The target is the bacterial transcription termination/antitermination protein NusG.

Target sequence: MSEAPKKRWYVVQAFSGFEGRVAQSLREHIKLHDMEELFGEVMVPTEEVVEIRGGLRRKSERKFFPGYVLVQMVMNDASWHLVRSVPRVMGFIGGTSDRPAPISDKEVDAIMNRLQQAGDKPRPKTMFEPGELGARQRWSIC

Starting minibinder sequence: DEFEGMTLEELRERAFALRRAGRLSRRTRRRLRRAFLRQIERRGFSNPKRALQYAIIFFAMLKAQ

The predicted pose of the binder on its target:
């Protein structure tokens, strides 16, 4: 049984403000060159912020890491060149420009383990559920 | 450990500053990664995929030369 190459996480630096366009263009290039098997998710992490403008609350999105695009991919000469061919891509983050360093499986596992632990921990909101500890008196202050 | 009390945003800015200064030793990278993961855990992201994305980018940024 042949071993399929493992997709790993890489971070691509793009011109600030072009992250979404780069992500979309990369997805299009992957299709055009029939390289879908070498790529997984392509995404630009954002966070929602609340702005006050003219006395009104407005929700908007901002990028926690401006200029970065997250790409799950198998690294080889073909996939490397495909990514670098996308307009407004500056290159890969980590390692050298010729040998980008992925996020290792151990690092991904450590992150996922922490996320599972966080989901299991009591949060202030969960501490208010019926049957919680006596600390709920502090939270019920009028 | 000055990093243990920092927010995610503070850790991001400190890591950028240290990288620009060429002061990201192996030990400092390890401490920053640990602090960042602890703050992700404390923040309690409702979307775990978002937390994963943030941590992956932060870790990659620490590897940049």
């Amino acid at each position: 049984m042949s071993e399929a190459p493992k997709k790993r996480w890489y971070v691509v630096q793009a011109f600030s403000g072009f992250e979404g366009r780069v992500a979309q263009s990369l997805r299009e290039h992957i299709k055009l060159h029939d390289m879908e098997e070498l790529f997984g998710e392509v995404m630009v992490p954002t966070e929602e912020v609340v702005e006050i403008r003219g006395g009104l609350r407005r929700k908007s999105e901002r990028k926690f890491f401006p200029g970065y695009v997250l790409v799950q991919m198998v690294m080889n000469d073909a996939s490397w060149h495909l990514v670098r061919s996308v307009p407004r891509v500056m290159g890969f983050i980590g390692g050298t420009s010729d040998r980008p360093a992925p996020i290792s499986d151990k690092e991904v596992d450590a992150i996922m383990n922490r996320l599972q632990q966080a989901g299991d921990k009591p949060r202030p909101k969960t501490m208010f559920e019926p049957g919680e500890l006596g600390a709920r008196q502090r939270w019920s202050i009028c | 450990d000055e990093f243990e009390g920092m927010t995610l945003e503070e850790l991001r800015e400190r890591a950028f500053a240290l990288r620009r200064a060429g002061r990201l030793s192996r030990r400092t990278r390890r401490r920053l990664r640990r602090a960042f993961l602890r703050q992700i855990e404390r923040r309690g992201f409702s979307n775990p995929k978002r937390a994963l994305q943030y941590a992956i980018i932060f870790f990659a940024m620490l590897k940049a030369q």

All structures and substitution effects described here are computed predictions, not measurements.

The first candidate, L37Q+F59M, ranks worse than the starting design, which remains the parent sequence. Binder Leu37 and Phe59 originally both lie against target Ile111, with Leu37 also reaching Arg114. The candidate cannot be placed reliably on the target, so poorer hydrophobic cover of Ile111 is only a possible cause.

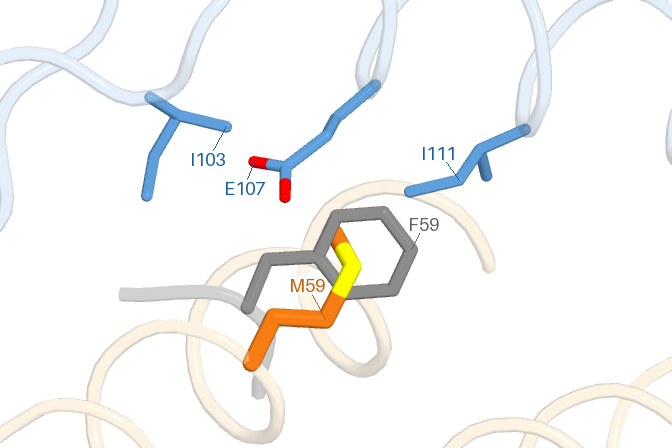
F59M beside target Ile103, Glu107 and Ile111, with the old side chain gray, the new one orange and target residues blue. In every panel, a dashed line is a polar contact in that particular model; the text follows the consensus of the predictions, so the two can differ.

With R50K+A64P, the modelled interface improves, and both substitutions are kept. Binder Arg50 only grazes target Thr46, whereas Lys50 rests against it and hydrogen-bonds to its backbone. Binder Pro64, like the alanine, makes little contact, but its neighbour Lys63 gains target Ala101 and Ile103. Proline may steady this loop, although either substitution could account for the gain.

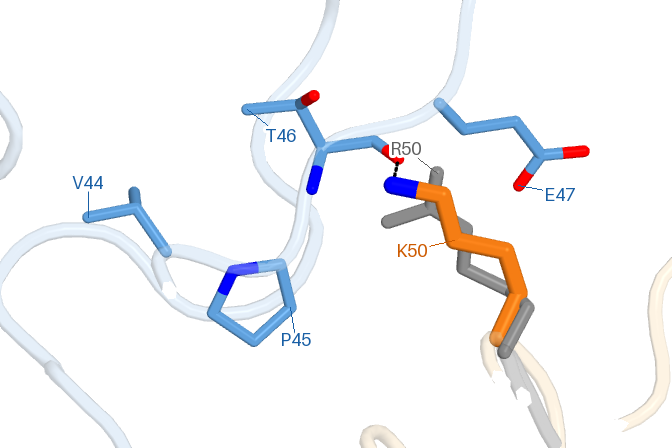
R50K beside target Val44, Pro45, Thr46 and Glu47.

Y54L+I57Y ranks far worse than the parent sequence. In the binder's third helix, Tyr54 covers target Pro45 and Phe64, while Ile57 nestles among Val11, Pro45, Phe65, Tyr68 and Leu70. No dependable binding arrangement emerges for the candidate. Tyrosine may be too bulky for the enclosed position 57, but its effect cannot be separated from that of Y54L.

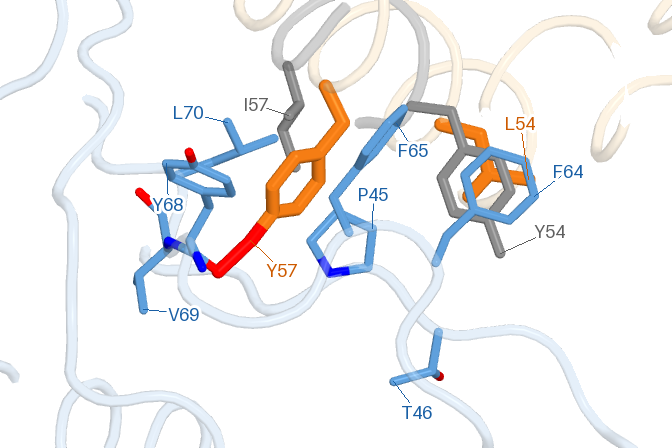
Y54L+I57Y among target residues including Pro45, Phe64, Phe65, Tyr68 and Leu70.

The modelled interface deteriorates with R12I+F59R. Binder Arg12 lies across target Phe64 and Phe65 and hydrogen-bonds to the Phe64 backbone; Ile12 retains only Phe65. Binder Arg59 forms a salt bridge with target Glu107 and reaches Ile103 but gives up Ile111. The binder also shifts, and its Leu8 and Phe36 leave target Phe64, suggesting that the new contacts do not offset the lost ones.

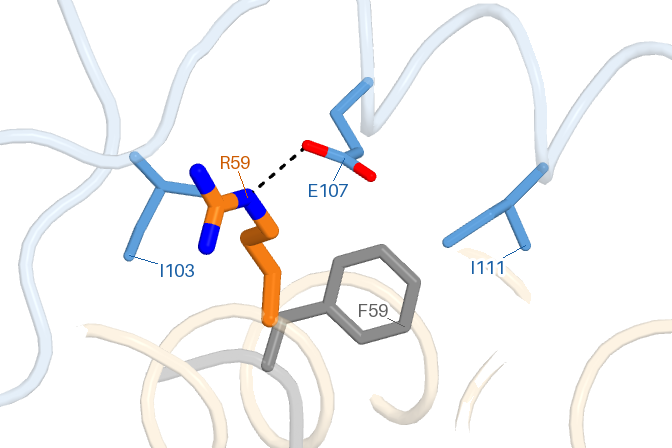
F59R beside target Ile103, Glu107 and Ile111.

E41Q+A60T leaves the ranking essentially unchanged and is not adopted. Binder Gln41 trades the glutamate's salt bridge with target Arg114 for a hydrogen bond to that residue's backbone. Binder Thr60 keeps the alanine's contact with target Val11 and adds Ile93 and Ile103. The binder shifts here too, with no evident net benefit.

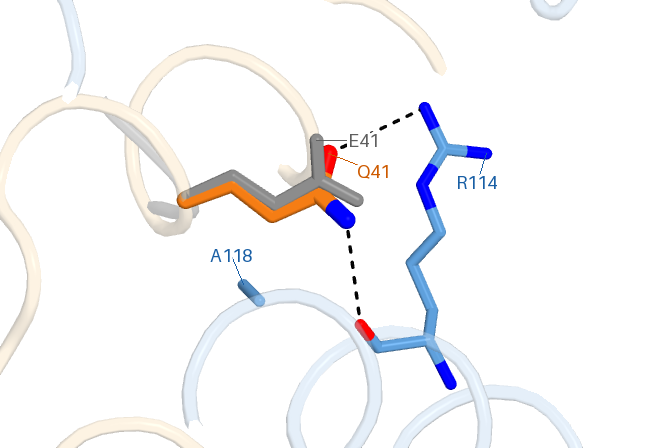
E41Q near target Arg114 and Ala118, with the old binder superimposed on the new pose.

E41I+F59W ranks better and becomes the parent sequence. In the binder's second helix, Ile41 stays against target Ala118 without the salt bridge to Arg114, which therefore appears dispensable. Binder Trp59 meets target Glu107 and Ile111 as phenylalanine does, perhaps covering them more fully with its larger ring. Binder Tyr54 and Met61 also gain target Phe65 and Tyr68, respectively. Neither substitution can be credited alone.

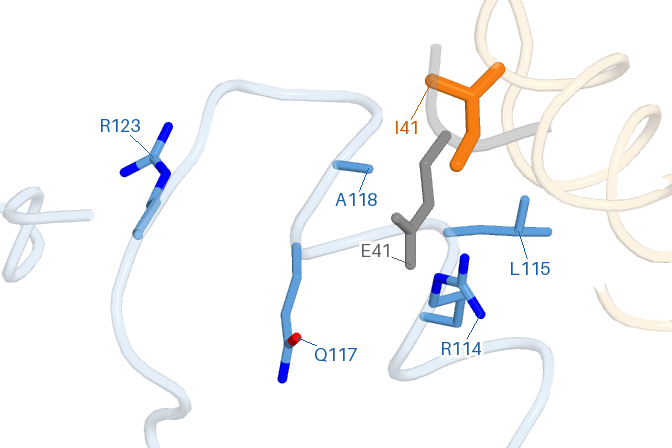
E41I beside target Arg114, Leu115, Gln117, Ala118 and Arg123.

With A60L+M61Y, the modelled interface deteriorates sharply. Binder Ala60 faces Val11 on a target strand, and binder Met61 lies against target Phe65 and Tyr68. Enlarging both side chains may crowd the third helix off this surface, although the candidate's placement is too uncertain to show it.

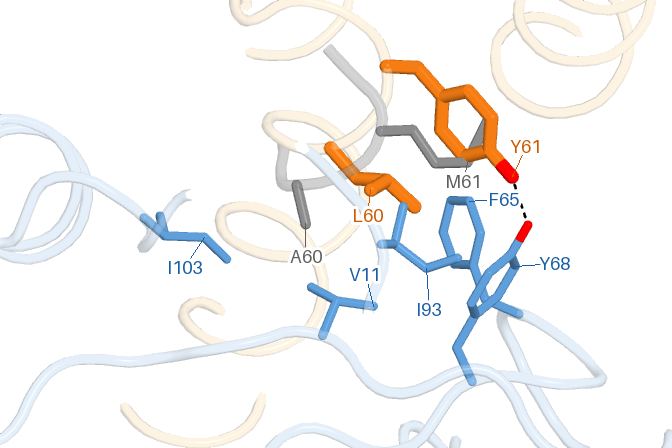
A60L+M61Y among target Val11, Phe65, Tyr68, Ile93 and Ile103.

R12P+W59F ranks worse. Binder Pro12 keeps target Phe65 but loses the arginine's packing and hydrogen bond at Phe64, and proline may also distort the first helix. Binder Phe59 holds target Ile111 but no longer Glu107. Other contacts disappear too, including that of binder Phe36 with target Phe64, and either substitution could be responsible.

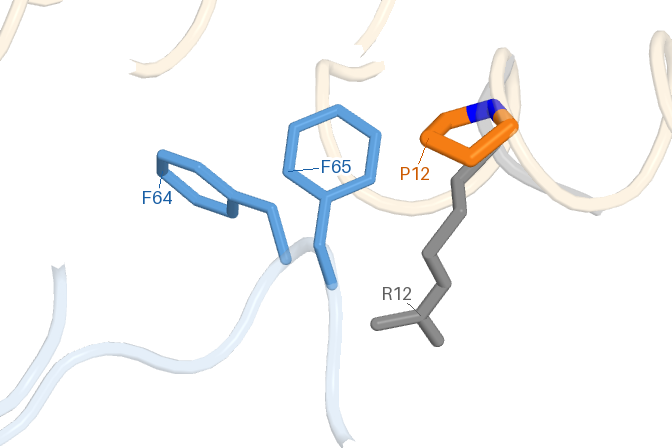
R12P beside target Phe64 and Phe65.

The candidate Y54M+P64A also ranks below the parent sequence. Binder Tyr54 touches target Pro45, Phe64 and Phe65, whereas Met54 reaches only Phe64. The backbone hydrogen bond that binder Pro64 now makes with target Gly95 is absent with alanine, as is the bond from binder Lys63 to the target Pro102 backbone. Reduced packing, a looser loop or both could explain the result.

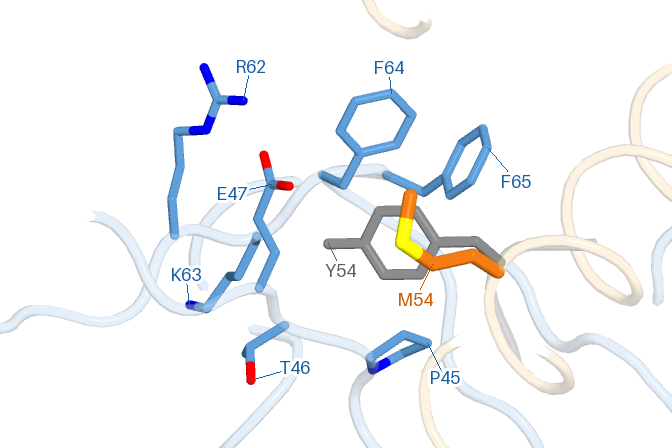
Y54M near target residues including Pro45, Phe64 and Phe65.

Under R12Y+I40F, the modelled interface deteriorates. Binder Tyr12 keeps target Phe65 and hydrogen-bonds to Tyr68 but abandons Phe64, while binder Phe16 loses its own contact with target Tyr68. Binder position 40 only brushes target Leu115 with either side chain. The contacts point toward position 12, without excluding an effect of Phe40 on the binder's fold.

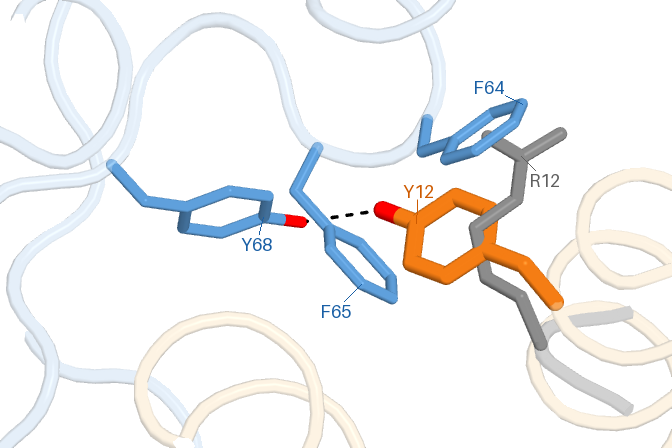
R12Y beside target Phe64, Phe65 and Tyr68.

K63A on its own ranks worse. From the binder's terminal loop, Lys63 lies along target Gly94 and Ile103, hydrogen-bonds to the Pro102 backbone and forms a salt bridge with Glu107. Alanine sustains none of these, and the bond between binder Pro64 and target Gly95 also goes. Lysine's long chain and charged tip appear to anchor the loop.

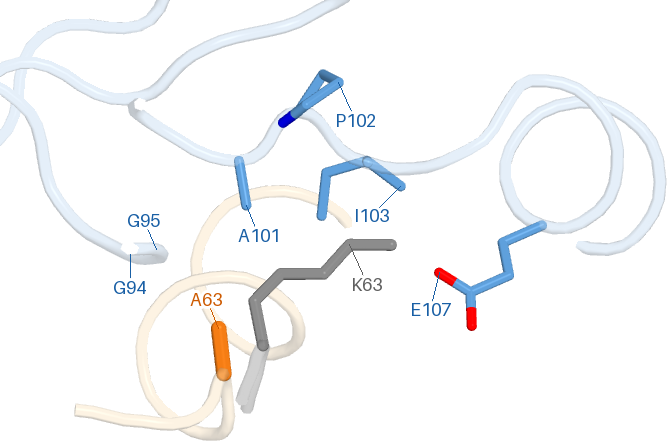
K63A near target residues including Gly94, Pro102, Ile103 and Glu107.

The modelled interface also deteriorates with E9K. Glu9, in the binder's first helix, forms a salt bridge with target Arg62 and leans on Phe64. Lysine loses the bridge and scarcely reaches the ring, consistent with a preference for negative charge beside the target arginine.

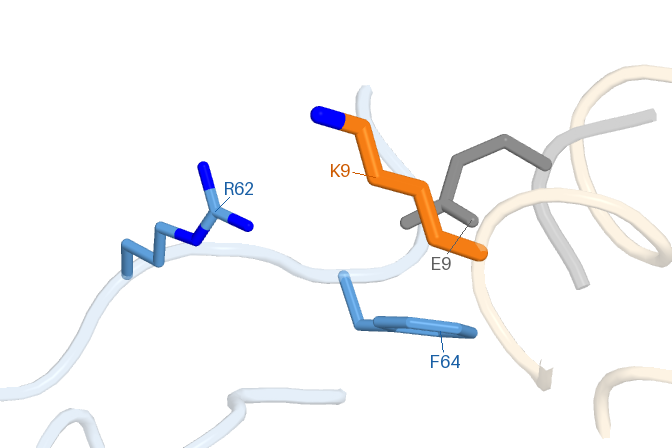
E9K beside target Arg62 and Phe64.

L37V+K63W ranks far worse. The pair shortens binder Leu37, which contacts target Arg114 and Leu115, and removes the lysine that bonds to target Pro102 and Glu107. Tryptophan cannot supply that salt bridge and may fit poorly, but no trustworthy complex is predicted from which to judge either substitution.

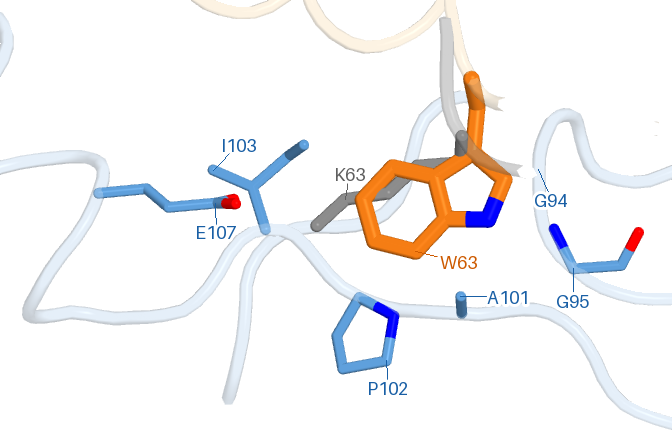
K63W near target residues including Gly94, Pro102, Ile103 and Glu107.

Alone, L37V ranks worse than the parent sequence. Binder Val37 still touches target Arg114 but falls short of Leu115, suggesting that leucine's reach matters against this target helix. The decline is smaller than with L37V+K63W, which implies that Trp63 adds a penalty of its own.

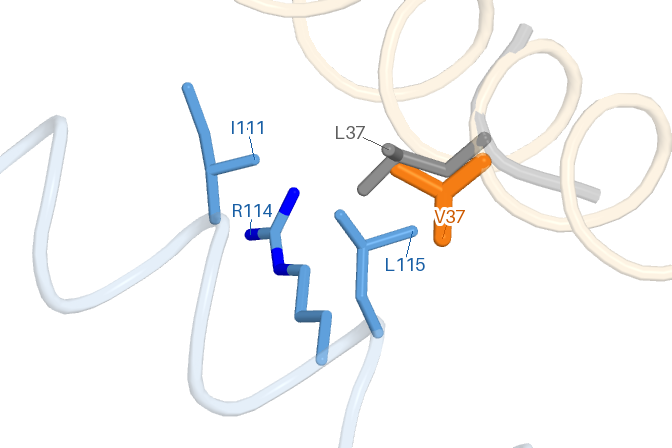
L37V beside target Ile111, Arg114 and Leu115.

E9I+R34W causes the modelled interface to deteriorate. Binder Ile9 loses the salt bridge to target Arg62 and most contact with Phe64, and binder Arg12 now sits near the like charge of Arg62. Binder Trp34 gains target Arg114, where the arginine has no lasting contact, but the terminal loop loses its hydrogen bonds to target Gly95 and Pro102. The result agrees with E9K, although Trp34 may contribute.

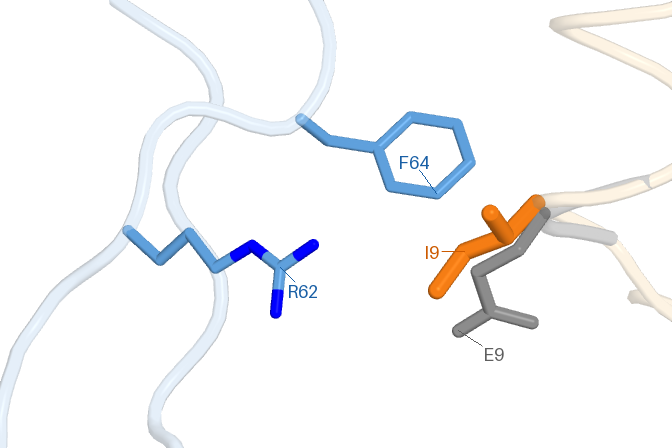
E9I near target Arg62 and Phe64, with the old binder superimposed on the new pose.

F36E+L37E ranks far below the parent sequence. Binder Glu37 keeps the leucine's partners and adds a salt bridge to target Arg114, but binder Glu36 loses the phenylalanine's hold on target Phe64. Binder Leu8, Glu9 and Arg12 also cease to pack against that ring. Placing a charge in this largely hydrophobic cluster probably disrupts it, though F36E is not tested alone.

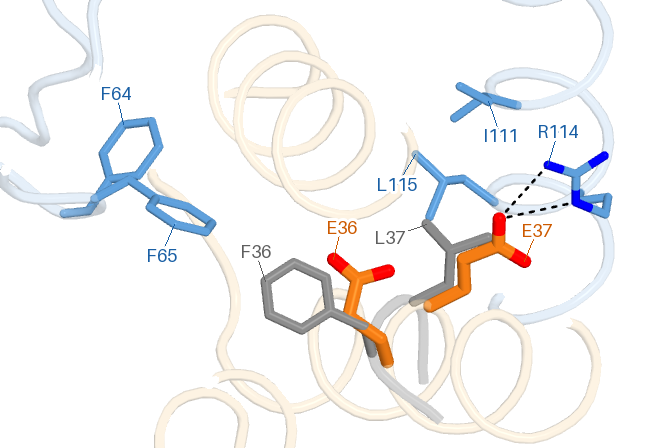
F36E+L37E beside target Phe64, Phe65, Ile111, Arg114 and Leu115.

With M61I, the modelled interface improves, and the substitution is carried forward. Binder Ile61 keeps the methionine's contact with target Phe65 and drops that with Tyr68. The contacts do not explain the gain; a shorter, less flexible hydrophobic side chain may simply fit better.

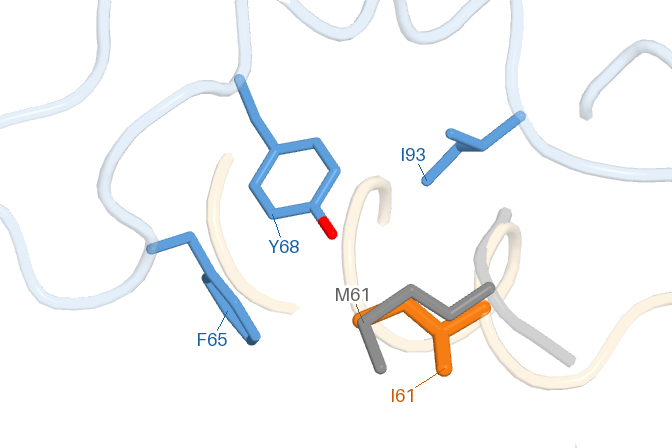
M61I beside target Phe65, Tyr68 and Ile93.

Y54M, now tested alone, ranks better and enters the parent sequence. Binder Met54 again keeps target Phe64 while losing Pro45 and Phe65. However, binder Lys50 gains a hydrogen bond to target Thr46 and a salt bridge with Glu61, and binder Phe45 reaches target Glu47, so methionine may let its neighbours settle. This points to P64A as the liability in Y54M+P64A, although the parent sequence has since acquired Ile61.

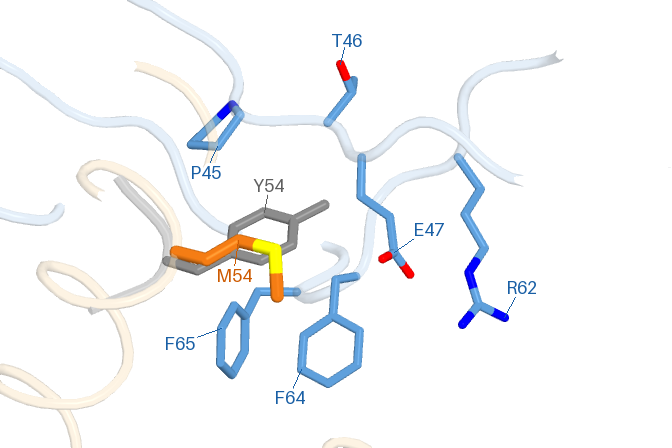
Y54M near target Pro45, Thr46, Glu47, Arg62, Phe64 and Phe65.

I40L+K49R improves the modelled interface and is retained. Binder Leu40, like isoleucine, only skims target Leu115, and binder Arg49 exchanges the lysine's packing against target Met43 for a glancing contact with Met112. The benefit may be indirect, since binder Phe45 moves from target Glu47 to Leu115 and binder Pro48 gains target Met112. The two contributions are unresolved.

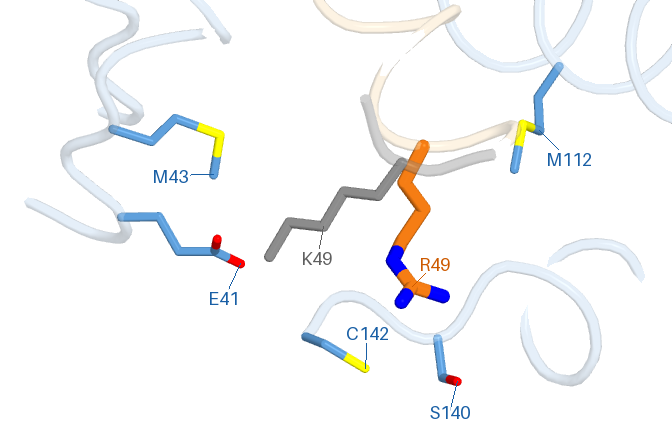
K49R near target residues including Glu41, Met43 and Met112.

The best design overall carries I40L+E41I+K49R+R50K+Y54M+F59W+M61I+A64P. It ranks far better than the starting design, and its interface is predicted with confidence.

Final sequence: DEFEGMTLEELRERAFALRRAGRLSRRTRRRLRRAFLRQLIRRGFSNPRKALQMAIIFWAILKPQ

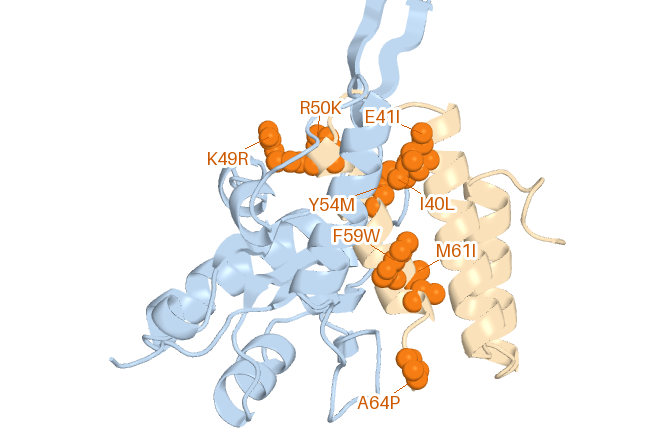
The final complex, with the target pale blue, the binder pale orange and side chains that differ from the start as orange spheres.

Against NusG, the predictions favor a largely hydrophobic third helix with charged anchors on either side. Binder Ile57 sits among target Val11, Pro45, Phe65, Tyr68 and Leu70, supported by a small residue at 60, isoleucine at 61 and methionine at 54. Target Phe64 is best enclosed by binder Leu8, Phe36 and Arg12, the last also bonding to its backbone. Along the target helix from Glu107 to Ala118, the favored binder presents leucine at 37 and, adopted together, isoleucine at 41 and tryptophan at 59.

The best-supported charges are binder Glu9 opposite target Arg62 and binder Lys63 opposite target Glu107, while binder Lys50 and Pro64 add hydrogen bonds to target Thr46 and Gly95. The predictions disfavor reversing the charge at 9, truncating Lys63 or shortening Leu37. On the less direct evidence of paired substitutions, they also disfavor replacing Arg12 or Pro64, placing acids at 36 and 37, and adding large side chains at 57, 60 and 61.